# Editing a nanobody against UPF0102 protein SAMN02745196_00321

The target, UPF0102 protein SAMN02745196_00321: MKCFNKSIGSYGEDLAENYLRNLGYIILDKNFRCNLGEIDLVCKYKDIICFIEVKSRFSNNFGYPCESIGIAKQNQLIRLSKYYITKFNLRNFNCRFDALEVSFDMNYSTPIINFIQDAFRLY

The starting nanobody, numbered sequentially along its chain: EVQLQASGGGFVQPGGSLRLSCAASGATSNIVAMGWFRQAPGKEREFVSAIIATPTGKHYYADSVKGRFTISRDNSKNTVYLQMNSLRAEDTATYYCAWLKVDPGRPLKTYWGQGTQVTVSS

Predicted starting complex, target first:
Amino acid sequence: MKCFNKSIGSYGEDLAENYLRNLGYIILDKNFRCNLGEIDLVCKYKDIICFIEVKSRFSNNFGYPCESIGIAKQNQLIRLSKYYITKFNLRNFNCRFDALEVSFDMNYSTPIINFIQDAFRLY
Amino acid sequence: EVQLQASGGGFVQPGGSLRLSCAASGATSNIVAMGWFRQAPGKEREFVSAIIATPTGKHYYADSVKGRFTISRDNSKNTVYLQMNSLRAEDTATYYCAWLKVDPGRPLKTYWGQGTQVTVSS
């Protein structure tokens, strides 16, 4: 698979952000970074803090399922979420870990968004 | 539903300019992005340019048109424009505008205009 053009990747990320805003999500942070890693989007939806992993991919295969978040990334997101919640005093909110995939075909046609709420859970 | 009317195509010599317009009517709330795509005969439809539907939304261009094409919008008229400068024979195609919309509880939906022909020939 050919490397994804960086400007189209930025489009996918900005599209995902605006897609979430139009669904009523409040964007709290974008590309939040610390020594533990990076969170693509942190949002609030009603009383839930959502930590969202955004993936962009090229696809020309109908019905290909969205990749799940791997265990290493899940563990990283869990550690990052605890840091974030403590730093911004958000302990009174429920939290959720989501995945959002933006799929482009090889010719960069209209993207498809697959938003998977609750992609994994804390124990 | 969103209805799109694209216009401004035509015949032009290489190096020339054209300005495409895409006016939207109907239910134009909850638009997330607007853009232009093109399709030359015997080829697949390809991305040309897009703008994120926010007041300071970023503009995106295919590498083949960067520096020559400029996308813009007029929110008061629900219209998106594509200024095409330094046109080349390779830009010959039918140009389609697209508006991407999300309604609560439904997936992202794309609305397409009918297309406007751009022909660049010496």

All structures here are computed rather than measured, so read every change in binding as a prediction.

## p.Ile52Leu/p.Ala53Tyr

With p.Ile52Leu/p.Ala53Tyr in the nanobody's CDR2, predicted affinity is much lower. In the starting design, our first template, Ile52 rests against Tyr11, Asp14, Leu15 and Asn18 on a target helix, while Ala53 just grazes Asn18. The candidate has no reliable docked position. Leucine's different branching or tyrosine's bulk may spoil the fit, and neither edit is kept.

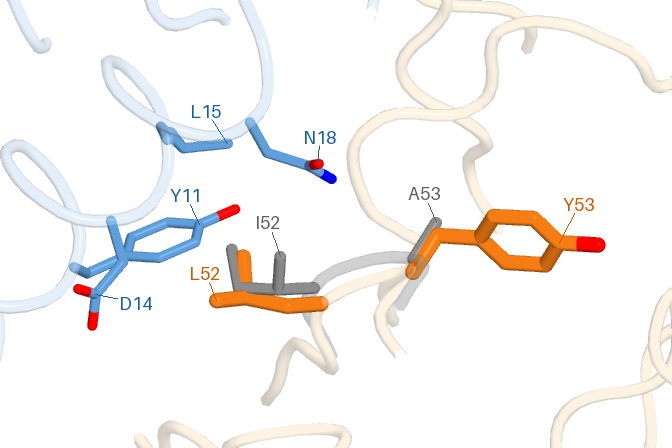
The p.Ile52Leu/p.Ala53Tyr edits near target Tyr11, Asp14, Leu15 and Asn18, with old side chains in gray, new ones in orange and target residues in blue. In every panel, a dashed line is a polar contact in that particular model; a bond that most other predictions lack is treated as absent in the text.

## p.Gly105Ser

Predicted affinity is higher with p.Gly105Ser in CDR3. Neither residue makes steady contact with the target, and elsewhere the binder's Glu44 and Thr110 lose some packing, so the contacts do not explain the gain. Serine may restrain a loop that glycine leaves flexible. This candidate becomes the template.

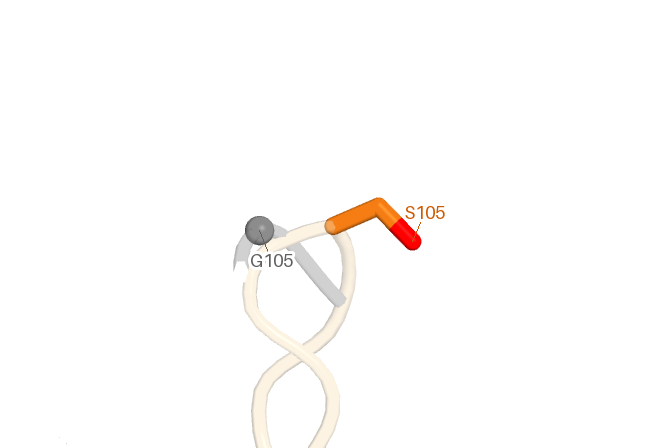
The p.Gly105Ser edit, with no target residue close enough to be drawn.

## p.Ser29Phe/p.Ile31Gln/p.Thr54Tyr

The combination p.Ser29Phe/p.Ile31Gln/p.Thr54Tyr gives higher predicted affinity. In CDR1, position 29 still has no lasting target contact, and Gln31 keeps isoleucine's backbone hydrogen bond to target Asn22. In CDR2, Thr54 lay against target Asn18, whereas Tyr54 makes a backbone hydrogen bond to it and leans on target Arg21.

An aromatic ring is a good partner for arginine's flat, charged end, but neighboring contacts also rearrange, and no single edit can take the credit. All three enter the template.

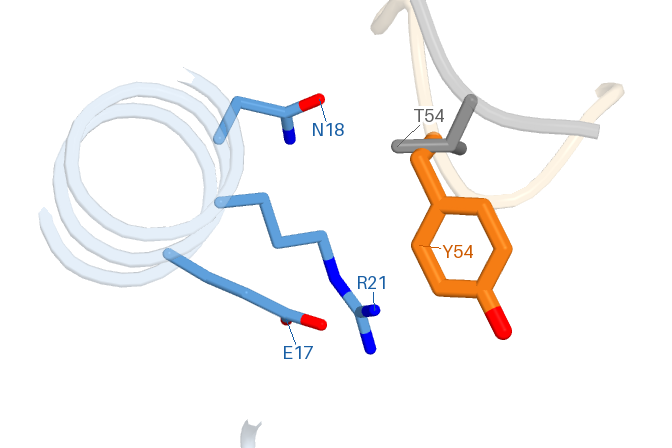
The p.Thr54Tyr edit beside target Glu17, Asn18 and Arg21.

## p.Ala33Gly/p.Tyr54Phe/p.Thr110Arg

For p.Ala33Gly/p.Tyr54Phe/p.Thr110Arg, predicted affinity is far lower, and the binder's placement becomes uncertain. The template's Ala33 brushes target Tyr11 and Leu15, its Tyr54 meets Asn18 and Arg21, and its Thr110 hydrogen-bonds to the backbone of target Ser109. Glycine could loosen CDR1, and a long arginine may not fit where threonine does in CDR3. The template stays.

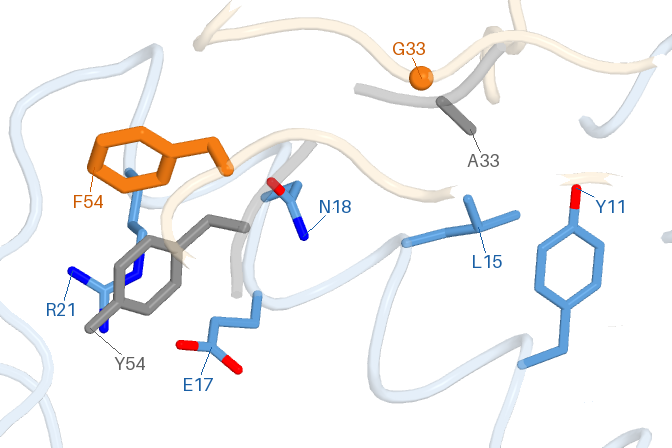
The p.Tyr54Phe and p.Ala33Gly edits, laid onto the template's pose near target Tyr11, Leu15, Asn18 and Arg21.

## p.Asn30Val/p.Arg106Lys

The pair p.Asn30Val/p.Arg106Lys leaves predicted affinity much lower, with no dependable model of the complex. Asn30 in CDR1 only skims target Asn22, and Arg106 in CDR3 has no steady target partner. Such sparse contacts do not explain the drop, though either residue might help shape its loop. Both edits are dropped.

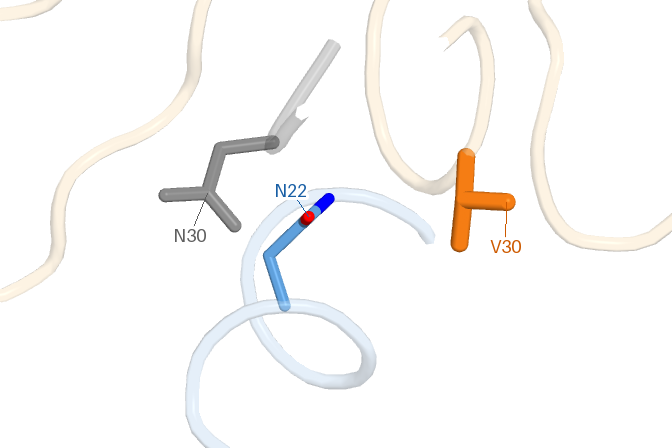
The p.Asn30Val edit, laid onto the template's pose beside target Asn22.

## p.Ala50Ile/p.Val102Thr

With p.Ala50Ile/p.Val102Thr, predicted affinity is higher. In CDR2, Ala50 hardly reached target Tyr11, while the larger isoleucine sits against it. In CDR3, Thr102 keeps valine's contacts with target Tyr19 and Asn22 and adds a hydrogen bond to Asn22. Threonine is nearly valine's shape, but its hydroxyl can pair with an amide.

The binder's Asn30 also settles against Asn22 with a backbone hydrogen bond, and its Glu44 bonds to target Asn107, although its Leu100 loses contact with Leu15. Either edit could contribute, and both join the template.

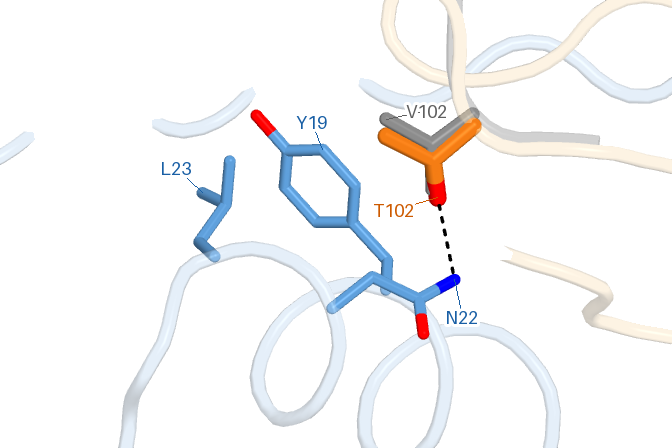
The p.Val102Thr edit among target Tyr19, Asn22 and Leu23.

## p.Tyr54Phe

On its own, p.Tyr54Phe leaves predicted affinity about the same. Phenylalanine keeps both the backbone hydrogen bond to target Asn18 and the contact with Arg21, so tyrosine's hydroxyl appears dispensable. This suggests that the earlier drop with p.Ala33Gly/p.Tyr54Phe/p.Thr110Arg owed more to the other two edits. The template retains Tyr54.

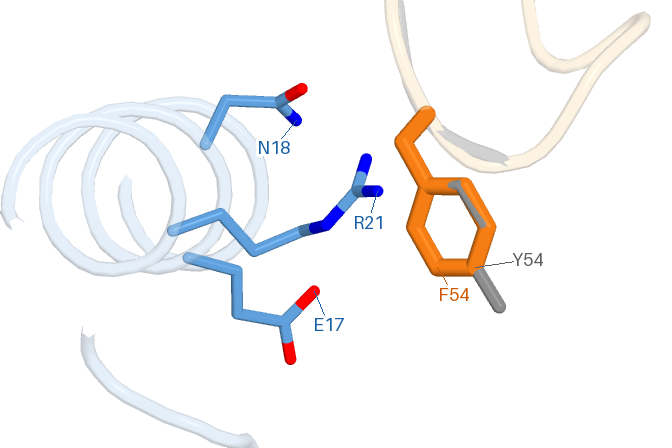
The p.Tyr54Phe edit beside target Glu17, Asn18 and Arg21.

## p.Tyr54Val/p.Lys58Asn/p.Leu108Val

Predicted affinity is much lower for p.Tyr54Val/p.Lys58Asn/p.Leu108Val. Val54 gives up the Arg21 contact and the bond to Asn18, which it now only grazes, and the binder's Pro55 meets Arg21 instead. Also in CDR2, Asn58 replaces lysine's salt bridge to target Asp14 with a hydrogen bond. In CDR3, Val108 still touches target Pro111 and Ile113, as leucine did.

Losing the ring and the charge pair plausibly outweighs any relief from removing a positive charge near target Lys30. The template is unchanged.

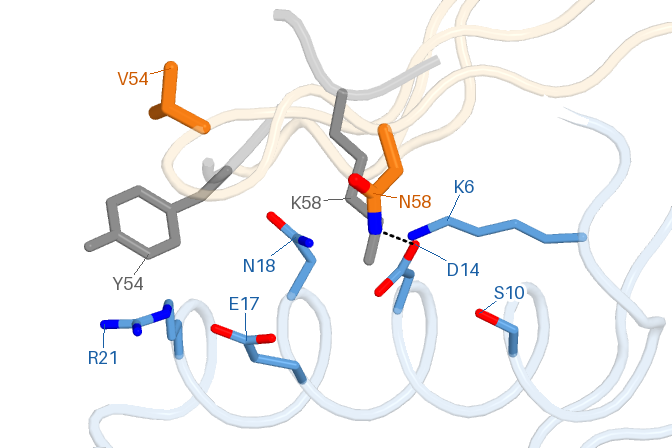
The p.Lys58Asn and p.Tyr54Val edits near target Asp14, Glu17, Asn18 and Arg21.

## p.Val32Ala/p.Pro107Leu/p.Leu108Tyr

The candidate carrying p.Val32Ala/p.Pro107Leu/p.Leu108Tyr has far lower predicted affinity and cannot be placed with confidence. In the template, Val32 of CDR1 lies against target Leu15 and Asn18. Pro107 and Leu108 of CDR3 cover a hydrophobic patch made of target Tyr19, Pro111 and Ile113. Alanine may leave a gap, removing proline may relax the loop, and tyrosine may crowd the patch. None is carried forward.

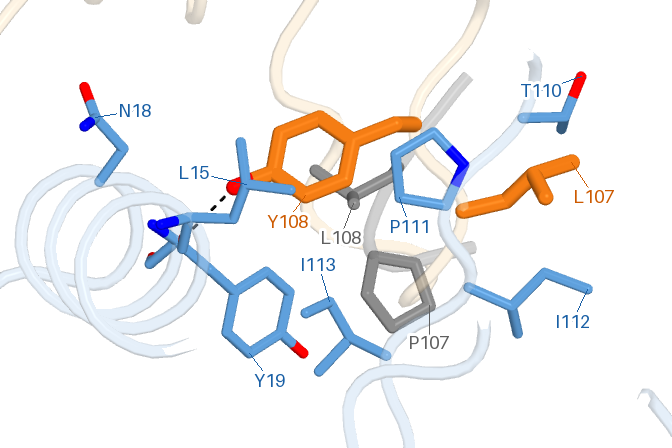
The p.Leu108Tyr and p.Pro107Leu edits near target Leu15, Tyr19, Pro111 and Ile113.

## p.Tyr54Asn

The single edit p.Tyr54Asn makes predicted affinity much lower. Asparagine loses tyrosine's contact with target Arg21 and its bond to Asn18, which it scarcely reaches. The binder's Val32 and Ala53 pick up backbone bonds to Asn18, but its framework Tyr60 loses contact with target Phe4 and a bond to the Tyr11 backbone. A small polar side chain seems unable to stand in for the ring, so Tyr54 stays.

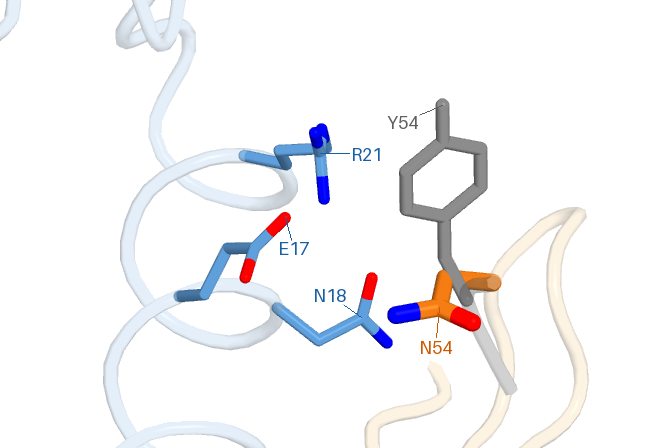
The p.Tyr54Asn edit beside target Glu17, Asn18 and Arg21.

## p.Asn30Ser/p.Leu108Ala

With p.Asn30Ser/p.Leu108Ala, predicted affinity is far lower, and no convincing binding mode emerges. Both edits shorten side chains that touch the target: Asn30 against Asn22, and Leu108 against Pro111 and Ile113. Serine could still offer a backbone hydrogen bond, but alanine probably cannot cover the same hydrophobic surface as leucine. Their effects cannot be separated, and the template holds.

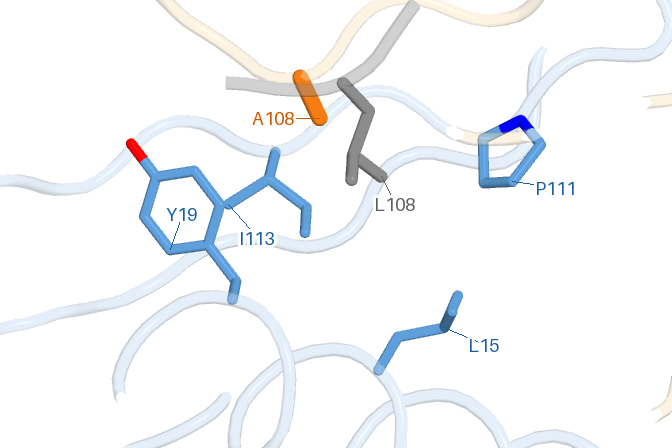
The p.Leu108Ala edit near target Leu15, Tyr19, Pro111 and Ile113.

## p.Ile52Tyr/p.Tyr54Glu/p.Pro107His

Predicted affinity is much lower after p.Ile52Tyr/p.Tyr54Glu/p.Pro107His, with the docking left unresolved. The template's Ile52 fits against target Tyr11 and Asp14, where tyrosine may be too large. Glu54 could in principle pair with target Arg21, but it removes the ring and brings negative charge near target Glu17. His107 replaces the rigid, nonpolar proline that met target Tyr19 and Ile113. The candidate is set aside.

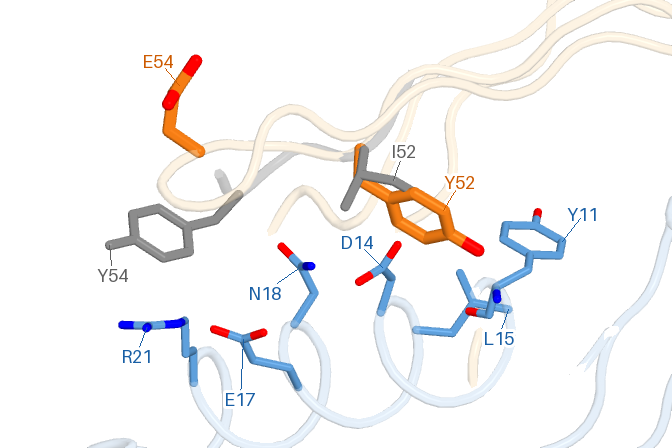
The p.Ile52Tyr and p.Tyr54Glu edits, laid onto the template's pose near target Tyr11, Asp14, Glu17 and Arg21.

## p.Tyr54Asn/p.Lys58Val/p.Leu100Met

Combining p.Tyr54Asn/p.Lys58Val/p.Leu100Met gives far lower predicted affinity and no trustworthy pose. Asn54 was already costly alone, and Val58 cannot form lysine's salt bridge with target Asp14. That leaves little to learn about methionine in place of CDR3's Leu100, which touches target Pro111. The template remains as it was.

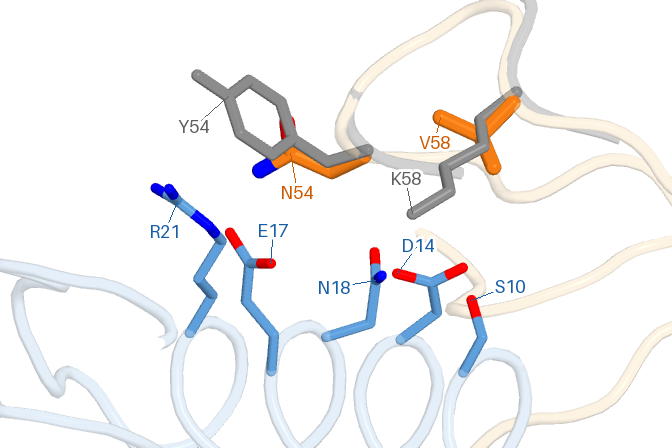
The p.Lys58Val and p.Tyr54Asn edits, laid onto the template's pose near target Asp14, Asn18 and Arg21.

## p.Thr102Ile

For p.Thr102Ile, predicted affinity is lower. Isoleucine still touches target Tyr19 and Asn22, but has no hydroxyl to bond with Asn22. The binder's Asn30 also loses its packing and backbone bond there. This mirrors what appeared when threonine replaced valine, suggesting that the hydroxyl helps organize both CDR1 and CDR3 around Asn22. Thr102 is kept.

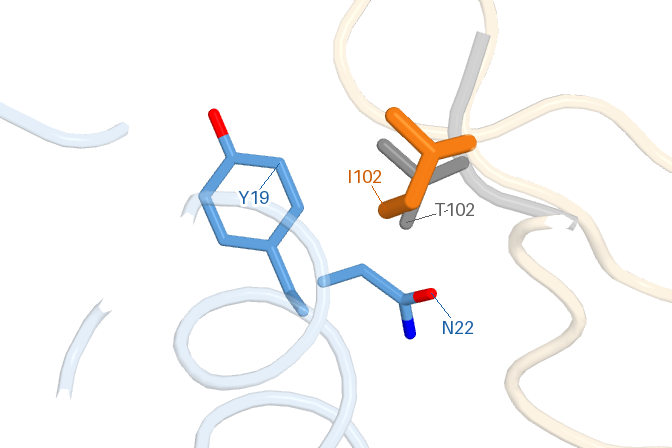
The p.Thr102Ile edit beside target Tyr19 and Asn22.

## p.Asn30Tyr/p.Tyr54Asn/p.Leu100Phe

The edits p.Asn30Tyr/p.Tyr54Asn/p.Leu100Phe result in much lower predicted affinity, without a well-defined complex. New rings replace Asn30, next to target Asn22, and Leu100, next to target Pro111. Either might crowd the interface, but Asn54 alone could account for the loss. The template does not change.

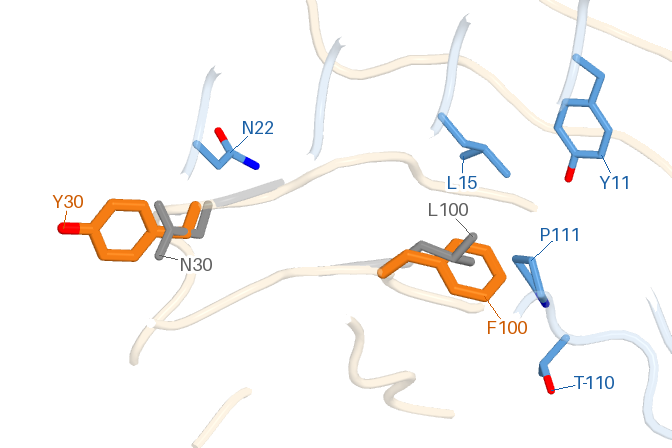
The p.Leu100Phe and p.Asn30Tyr edits near target Tyr11, Leu15, Asn22 and Pro111.

## p.Val32Ser/p.Leu100Tyr

Predicted affinity is far lower with p.Val32Ser/p.Leu100Tyr, and the binder's position is again in doubt. The template's Val32 offers a nonpolar surface to target Leu15 and also meets Asn18, while its Leu100 rests on target Pro111. Serine may be too small and polar for the first site, or tyrosine too bulky for the second. Neither is adopted.

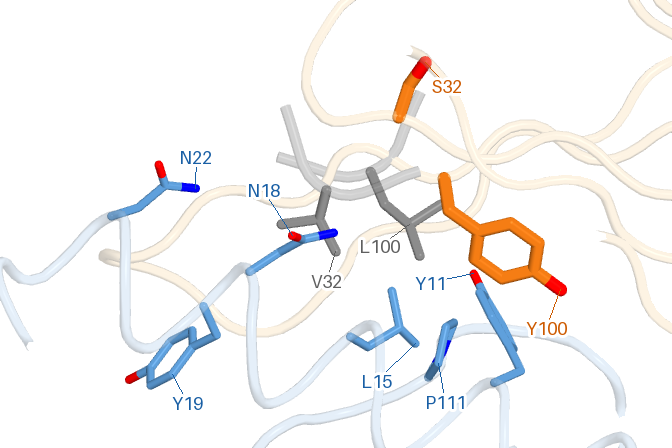
The p.Leu100Tyr and p.Val32Ser edits near target Leu15, Asn18, Tyr19 and Pro111.

## p.Tyr54Arg

With p.Tyr54Arg, predicted affinity is much lower. Arginine preserves the backbone hydrogen bond to target Asn18 but loses the contact with Arg21, perhaps because the positive charges repel. The binder shifts, and its framework loses Phe47's contact with target Tyr108 and Tyr60's hydrogen bond to target Ser10. The Asn18 bond apparently cannot make up for the missing ring, and the template keeps Tyr54.

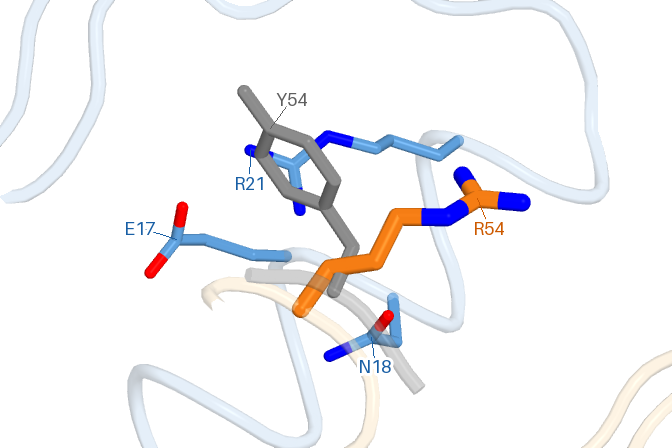
The p.Tyr54Arg edit beside target Glu17, Asn18 and Arg21.

## The resulting nanobody

The best design carries p.Ser29Phe/p.Ile31Gln/p.Ala50Ile/p.Thr54Tyr/p.Val102Thr/p.Gly105Ser. Its interface is modeled with confidence, and its predicted affinity is much higher than that of the starting nanobody.

Its sequence: EVQLQASGGGFVQPGGSLRLSCAASGATFNQVAMGWFRQAPGKEREFVSIIIAYPTGKHYYADSVKGRFTISRDNSKNTVYLQMNSLRAEDTATYYCAWLKTDPSRPLKTYWGQGTQVTVSS

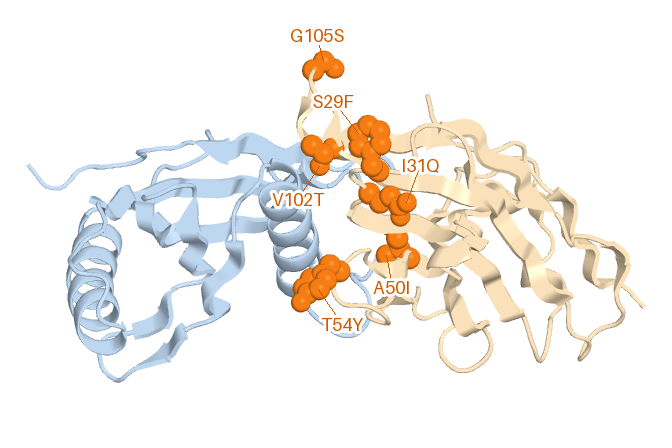
The whole final complex, with the target in pale blue, the binder in pale orange and side chains that differ from the start as orange spheres.

## What this target wants from a binder

The predictions favor a binder that follows the target helix from Ser10 to Asn22. The clearest preferences are an aromatic ring, tyrosine or phenylalanine, at binder position 54 against target Arg21, and a threonine at 102 that hydrogen-bonds to target Asn22. Serine is also favored over glycine at binder position 105, though it makes no steady contact.

Other preferences are less certain, because they rest on modeled contacts and combined edits. Aliphatic side chains suit binder positions 32, 50 and 52, against target Leu15 and Tyr11. The binder's Lys58 supplies a positive charge for target Asp14, while Asn30 and Gln31 make backbone bonds to target Asn22. In CDR3, nonpolar Leu100, Pro107 and Leu108 cover target Tyr19, Pro111 and Ile113.

The framework also takes part, although these positions were never edited. Its Tyr60 engages target Phe4, Ser10, Tyr11 and Asp14, while its Phe37, Glu44, Phe47 and Trp112 meet the target loop from Asn107 to Ser109.

The predictions argue against asparagine or arginine at binder position 54 and against trading the hydroxyl at 102 for hydrocarbon. More tentatively, they disfavor removing the charge at 58, shrinking 32 or 108, replacing Asn30 or Pro107, and putting bulky rings at 52, 53, 100 or 108.